# Residue replacements in a minibinder against a CheW-like domain-containing protein

The target is a CheW-like domain-containing protein from an unclassified Oleiphilus.

Target sequence: MSGEVAHSFEALRNLAKKSAQFAVGLPAQDEAVEYFSGIGFSFAGLQLVAELGTVAELLDVPKYTIIPGVKPWVLGVSNIRGRLIPIIDLARYFGLKTEKARARERRILVVEQGDILSGLMVDSVQGMQHFERSTLKTATTVQIPQSIVSLVDGAFERDERDWLVFDAKRLVSDDQFSRVSLTQN

Starting binder sequence: SRLARDLHRILSGYLRARFLDRGDEARYEEATRRLRRAIARYAAGLPDDEVLEAVAREYRDIIS

Backbone model:
């Protein structure tokens, strides 16, 4: 009887392992499985992922021109292959401290809304991430700063670390994001 | 050119946030007119890699 119960537990554990393995896998024969794919990035000590299709391009931090009379989170604008793109310090936008990360690790996530491009400067990029959509959770042990919580759509767990789903499209559509000018004295 | 169009789009949006959205339509219209003239002047007279910096310098005077 005890051996039969042990086999039953092992069968359940094996099924759970298969389910987790399929959550990572991408075979074409998993037609019922929907995947989330996105760009993993970090800023202000947070680990995040932006869904593929919201990030148009990933760049090294370019030379940029300072525009006077704008919020400090607008670093400037840059001419990138004939397109002028505002460069936004994402941590400063949310009122967060940047990590002691090296400046050379910083990258630009280019996000498009209509004909407008915005360059979001982040502390680092971890590249493409893939998750099974059904594993999206709404509860996380990560402390999420109040300034970004409305732009976090949930989390995916991998290797005991949470990836916060960041809605970059909603960010660049926000009225506050568009209000870049400082008030006159 | 594409650069001139982008400059106008981006900086006009900043002028809108600075003046028009705060109810100062007259200053918004004047600032936008000056911006358009500056972009046209520098785009005609400078290489593209210098136009952005020249417009940014004049933009400081426009918003002061």
């Amino acid at each position: 009887m005890s051996g039969e119960v042990a086999h039953s537990f092992e069968a359940l554990r094996n099924l759970a392992k298969k389910s987790a393995q399929f959550a990572v896998g991408l075979p074409a024969q998993d037609e019922a499985v929907e995947y989330f794919s996105g760009i993993g990035f970090s800023f202000a000590g947070l680990q995040l992922v932006a869904e593929l299709g919201t990030v148009a391009e990933l760049l090294d931090v370019p030379k940029y021109t300072i525009i006077p009379g704008v919020k400090p989170w607008v670093l400037g604008v840059s001419n990138i292959r004939g397109r002028l793109i505002p460069i936004i310090d994402l941590a400063r936008y949310f009122g967060l401290k940047t990590e002691k990360a090296r400046a050379r690790e910083r990258r630009i996530l280019v996000v498009e809304q209509g004909d407008i491009l915005s360059g979001l400067m982040v502390d680092s990029v971890q590249g493409m991430q893939h998750f099974e959509r059904s594993t999206l959770k709404t509860a996380t042990t990560v402390q999420i700063p109040q300034s970004i919580v409305s732009l976090v759509d949930g989390a995916f767990e991998r290797d005991e670390r949470d990836w916060l789903v960041f809605d970059a499209k909603r960010l660049v559509s926000d009225d506050q994001f568009s209000r870049v000018s400082l008030t006159q004295n | 050119s594409r650069l001139a169009r982008d400059l106008h789009r981006i900086l006009s949006g900043y002028l809108r946030a600075r003046f028009l959205d705060r109810g100062d339509e007259a200053r918004y219209e004047e600032a936008t007119r000056r911006l358009r003239r500056a972009i046209a002047r520098y785009a005609a007279g400078l290489p593209d890699d210098e136009v952005l910096e020249a417009v940014a310098r004049e933009y400081r005077d426009i918003i002061s």

All structures and outcomes described here are computational predictions, and none has been measured.

Round 1. The starting binder, the initial reference, receives Asp6 to Pro, Ala17 to Arg and Ile63 to Tyr. In helix 1, Asp6 forms a salt bridge with target Arg83 and both packs against Leu84 and hydrogen-bonds to its backbone, while Ala17 grazes target Ser181. In helix 3, Ile63 rests on target Pro68. The predicted effect on binding is strongly unfavorable. The binder shifts, and Pro6 retains only the packing on Leu84. Arg17 makes little contact, and Tyr63 reaches target Gly69 as well as Pro68. Proline cannot supply either polar bond and tends to disrupt helices, making it a plausible cause, although it is not tested alone.

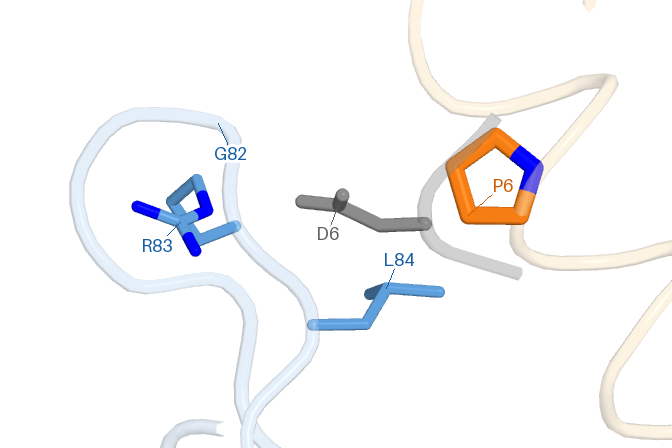
Binder Asp6 to Pro beside target Gly82, Arg83 and Leu84, with the old side chain in gray, the new one in orange and target residues in blue. In every panel, a dashed line is a polar contact in that particular model; the discussion ignores those that don't recur across predictions.

Round 2. Binder Tyr59 to Leu replaces a helix 3 ring that lies against Ile67 and Pro68 in a target loop. With this replacement, the modelled interaction is weakened. Leu59 reaches only Pro68; elsewhere, the binder loses the Asp6 salt bridge and the contact of Leu52 with target Leu84. The smaller side chain probably covers too little of this nonpolar loop.

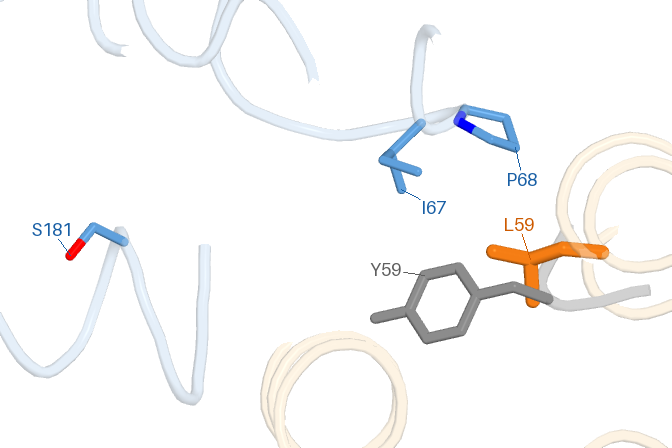
Binder Tyr59 to Leu, with target Ile67, Pro68 and Ser181.

Round 3. Glu53 to Asp and Tyr59 to Phe both alter binder helix 3. Glu53 packs against and hydrogen-bonds to target Thr65, and Tyr59 covers target Ile67 and Pro68. Compared with the reference, the computed outcome is negative for binding. Phe59 keeps both contacts, whereas Asp53 keeps the hydrogen bond but loses the packing. The shorter acid may be responsible, but a cost from removing the tyrosine hydroxyl cannot be excluded.

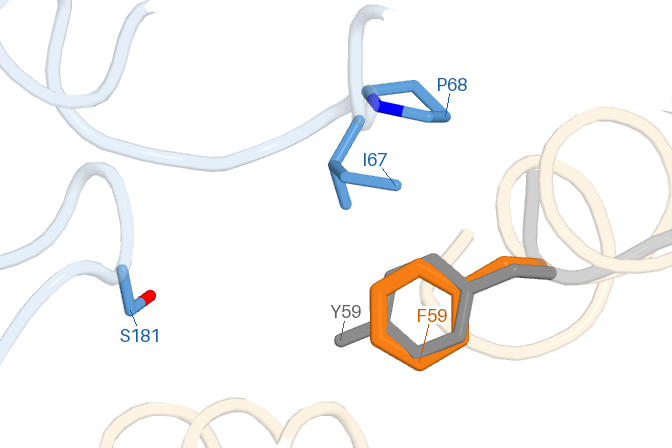
Binder Tyr59 to Phe, with target Ile67, Pro68 and Ser181.

Round 4. Leu11 to Val and Asp21 to Gln fall in binder helix 1, where Leu11 contacts target Ile67 and Asp21 has no consistent partner. The expected effect on binding is strongly unfavorable. The variant cannot be placed reliably on the target, so its contacts are unknown. Valine is shorter and less suited to helices than leucine, which could matter here, but the two replacements cannot be separated.

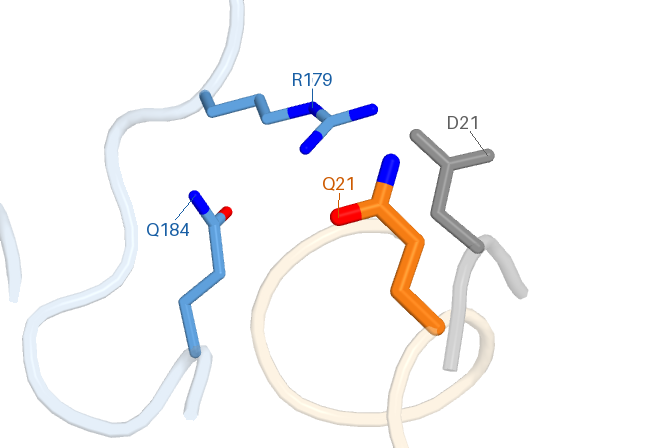
Binder Asp21 to Gln, with target Arg179 and Gln184.

Round 5. Binder Ala56 to Met enlarges a helix 3 residue that only skims the target from Thr65 to Pro68. The predicted interaction is essentially undisturbed, and the reference is retained. Met56 packs against target Thr65, Ile67 and Pro68, but binder Leu11 loses Ile67 and Glu53 loses its hold on Thr65. The added bulk appears to trade existing contacts for new ones.

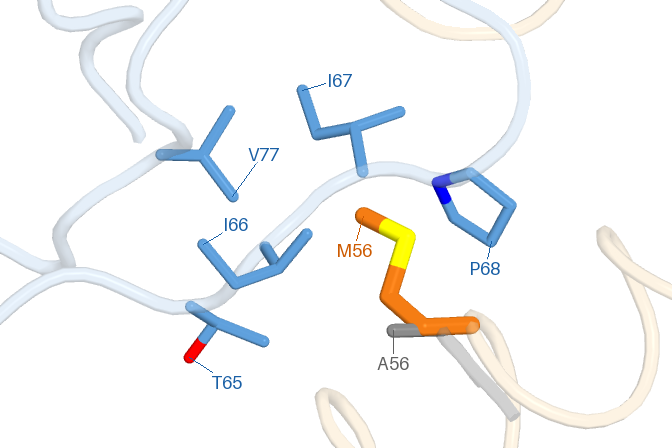
Binder Ala56 to Met, with target Thr65, Ile66, Ile67, Pro68 and Val77.

Round 6. The binder receives Arg2 to Glu, Leu52 to Met and Glu53 to Lys. Arg2 lies against target Arg83 despite their like charges, Leu52 contacts target Thr65, Val77 and Leu84, and Glu53 bonds to Thr65. Against the reference, the computed result is negative for binding. Met52 extends to target Ser78 and Asn79, and binder Asp48 gains a hydrogen bond to Asn79. However, Glu2 forms no salt bridge with Arg83, and Lys53 scarcely meets Thr65. Lost contacts at these two positions may outweigh the gains.

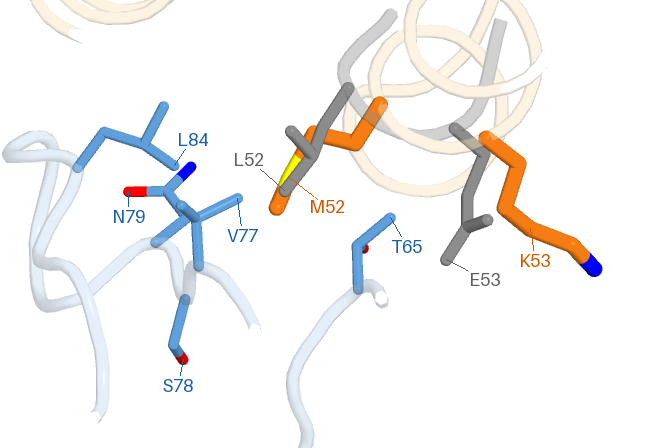
Binder Leu52 to Met and Glu53 to Lys, with target Thr65, Val77, Ser78, Asn79 and Leu84.

Round 7. Binder Asp6 to Trp accompanies Arg60 to Lys. Asp6 makes its polar bonds to target Arg83 and Leu84, and Arg60, in helix 3, leans on target Pro68. The effect on binding is predicted to be strongly unfavorable. Lys60 preserves its contact. Trp6 packs against Arg83 and Leu84 without either polar bond, while binder Arg2 and Leu3 lose their packing on the same pair. As in round 1, nonpolar contact seems a poor substitute for the bonds made by aspartate.

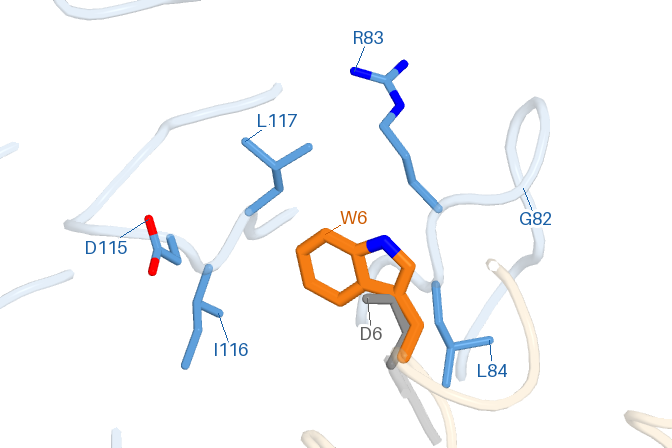
Binder Asp6 to Trp, with target Gly82, Arg83, Leu84, Asp115, Ile116 and Leu117.

Round 8. Binder Leu52 to Gln puts an amide in place of a side chain nestled against target Thr65, Val77 and Leu84. The modelled interaction is undermined as a result. Gln52 hydrogen-bonds to Thr65 but gives up the packing, and binder Ile10 loses target Pro86. This largely hydrophobic patch probably gains more from nonpolar cover than from a hydrogen bond.

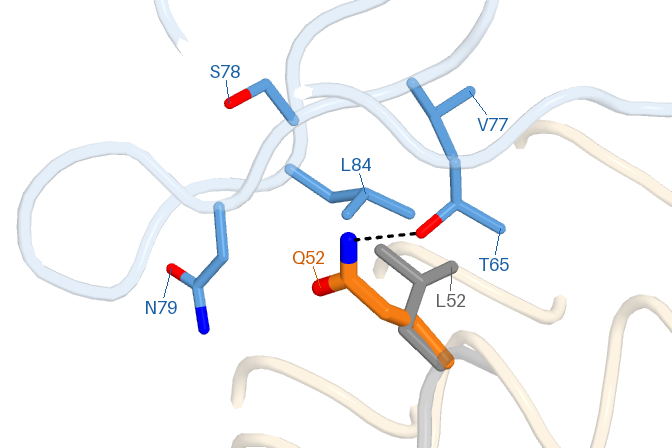
Binder Leu52 to Gln, with target Thr65, Val77, Ser78, Asn79 and Leu84.

Round 9. Binder Arg60 to Lys is made alone, at the residue leaning on target Pro68. The computed outcome is about flat for binding, and the reference stands. Lys60 makes the same contact, presumably because both side chains offer a long aliphatic stem. This points to Trp6 as the main source of the loss in round 7.

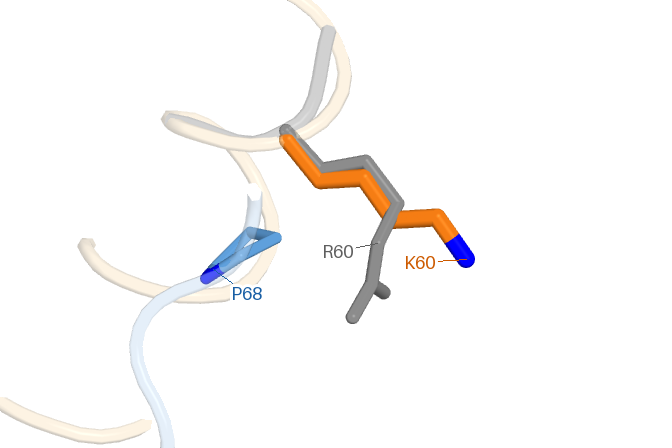
Binder Arg60 to Lys, with target Pro68.

Round 10. The binder receives Arg22 to Ala in helix 1 and Ala38 to Leu in helix 2. Arg22 contacts target Thr183, while Ala38 has no steady partner on the target. The predicted effect on binding is favorable, and both replacements enter the reference. Neither new residue touches the target consistently, so the contacts do not explain the gain. An effect on the binder's own fold is possible.

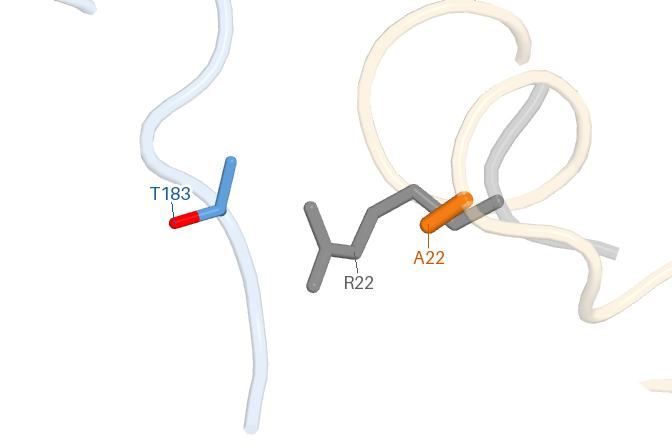
Binder Arg22 to Ala, with target Thr183.

Round 11. Binder Leu52 to Ile changes the branching of a side chain that, in the current reference, contacts target Thr65 and Leu84. Owing to this replacement, the modelled interaction is reinforced, and Ile52 is carried forward. It keeps both partners, while binder Asp6 gains packing on target Arg83 and Leu3 loses Leu84. Isoleucine preserves the nonpolar character that glutamine lacked, and its shape may seat the binder better, although the contacts differ little.

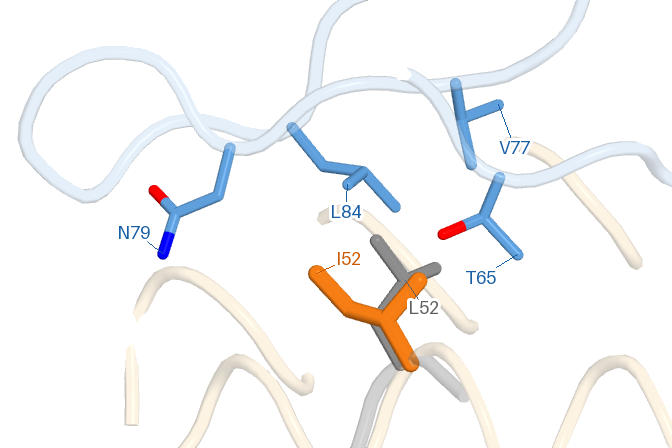
Binder Leu52 to Ile, with target Thr65, Val77, Asn79 and Leu84.

Round 12. Binder Leu7 to Val, Ala17 to Val and Glu53 to Asp are combined. Leu7 contacts target Leu84, Ala17 brushes target Arg179 and Ser181, and Glu53 packs against and bonds to target Thr65. Relative to the reference, the computed outcome is negative for binding. Val7 keeps Leu84, Val17 reaches target Val180, and several contacts appear elsewhere. Asp53 again keeps only its hydrogen bond, and binder Asp49 loses a hydrogen bond to target Asn79. The echo of round 3 casts suspicion on Asp53, though two new valines could also destabilize helix 1.

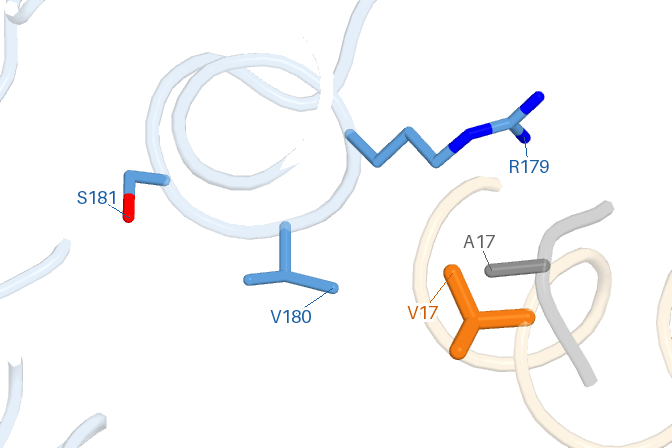
Binder Ala17 to Val, with target Arg179, Val180 and Ser181.

Round 13. Asp6 to Asn and Glu53 to Ser remove two binder acids, the first bonded to target Arg83 and Leu84 and the second to target Thr65. The expected effect on binding is unfavorable. Both new residues make only glancing contact, and binder Leu3 and Asp49 let go of target Asn79. Asparagine resembles aspartate in size, so its lost bonds suggest that charge matters at position 6, but the short Ser53 may share the cost.

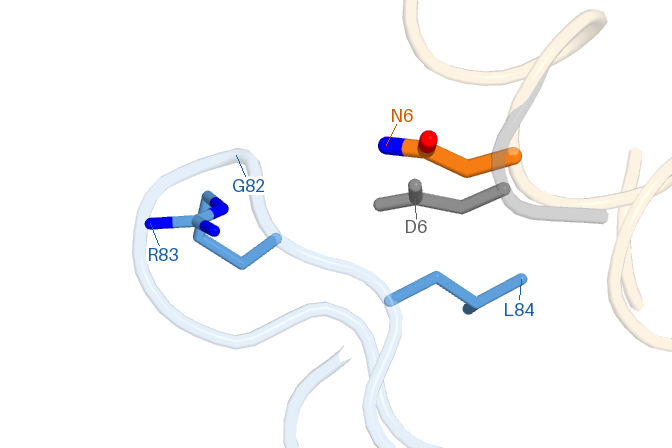
Binder Asp6 to Asn, with target Gly82, Arg83 and Leu84.

Round 14. The binder receives Arg18 to Glu, Pro47 to Asp and Asp61 to Glu. Arg18, in helix 1, hydrogen-bonds to the backbone of target Leu182; Pro47, in a loop, and Asp61, in helix 3, have no lasting target contact. With these replacements, the predicted interaction is strengthened, and all three join the reference. Glu18 hydrogen-bonds to target Ser181 and Thr183, while Asp47 and Glu61 remain unengaged and binder Ile63 leaves target Pro68. A carboxylate suits these hydroxyl-bearing residues and may explain the gain, but its contribution is not isolated.

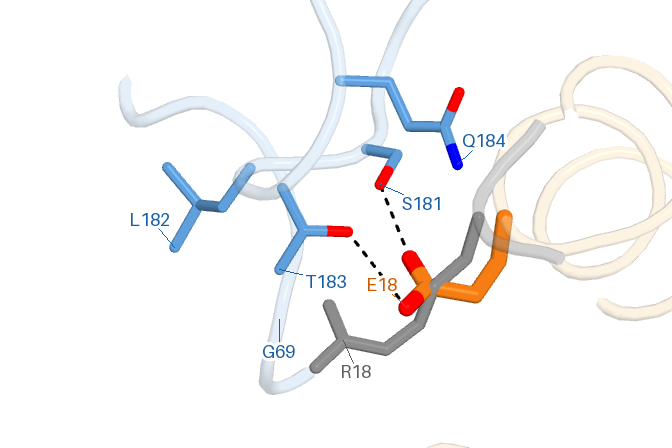
Binder Arg18 to Glu, with target Gly69, Ser181, Leu182, Thr183 and Gln184.

Round 15. Binder Glu53 to Gln is paired with Arg60 to His, altering the partners of target Thr65 and Pro68, respectively. Compared with the reference, the computed outcome is strongly negative for binding. Gln53 packs on Thr65 without the hydrogen bond, and His60 only grazes target Pro68 and Gly69. Binder Leu11 and Tyr14 both lose target Ile67, while Tyr14 and Ala17 pick up target Ser178. Loosening helix 3 at two points may pull helix 1 away from Ile67.

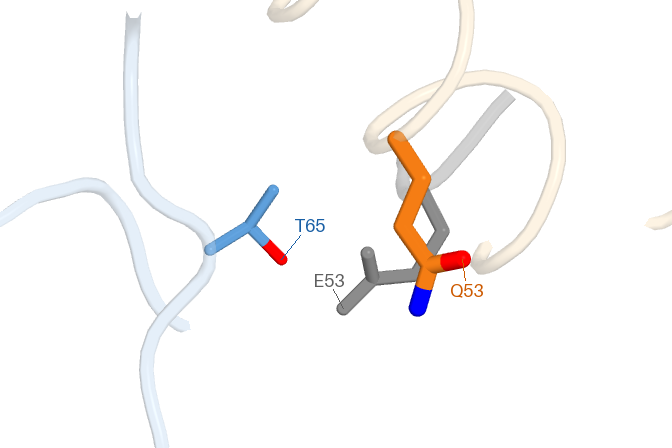
Binder Glu53 to Gln, with target Thr65.

The best design is the reference left by round 14, carrying Arg18 to Glu, Arg22 to Ala, Ala38 to Leu, Pro47 to Asp, Leu52 to Ile and Asp61 to Glu. It is predicted to bind far better than the starting binder, and its interface is modelled with confidence.

Final binder sequence: SRLARDLHRILSGYLRAEFLDAGDEARYEEATRRLRRLIARYAAGLDDDEVIEAVAREYREIIS

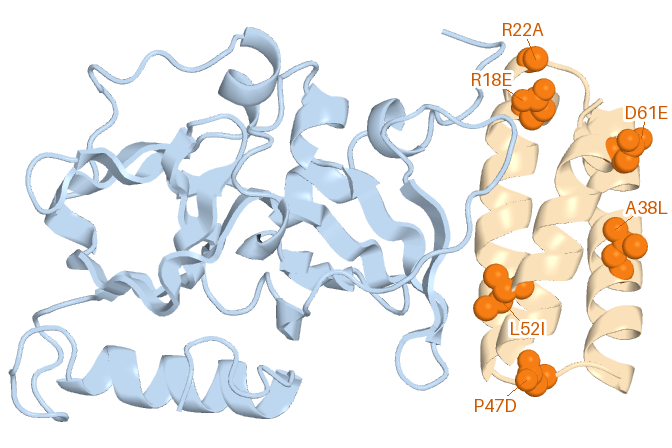
The final complex, with the target in pale blue, the binder in pale orange and side chains that differ from the start as orange spheres.

The predictions favor a binder that covers the target's nonpolar patches with helices 1 and 3 and secures them with acidic side chains. Binder Leu7, Ile10 and Ile52 gather around target Leu84, with isoleucine preferred to leucine at position 52. Binder Leu11, Tyr14 and Tyr59 cover target Ile67, and Tyr14, never replaced, also reaches target Val70, Val74 and Val180. A long arginine or lysine at position 60 suits target Pro68. The favored polar pairings are binder Asp6 with target Arg83 and the Leu84 backbone, Glu53 with Thr65 and, more tentatively, Glu18 with Ser181 and Thr183; binder Asp49 adds a hydrogen bond to Asn79.

The predictions disfavor glutamine at binder position 52 and leucine in place of the ring at 59, and methionine at 56 brings no net benefit. Every variant that replaces Asp6 or Glu53 fares worse, as does the one that shortens Leu11, so these residues are best kept, with the caveat that each was changed only alongside others.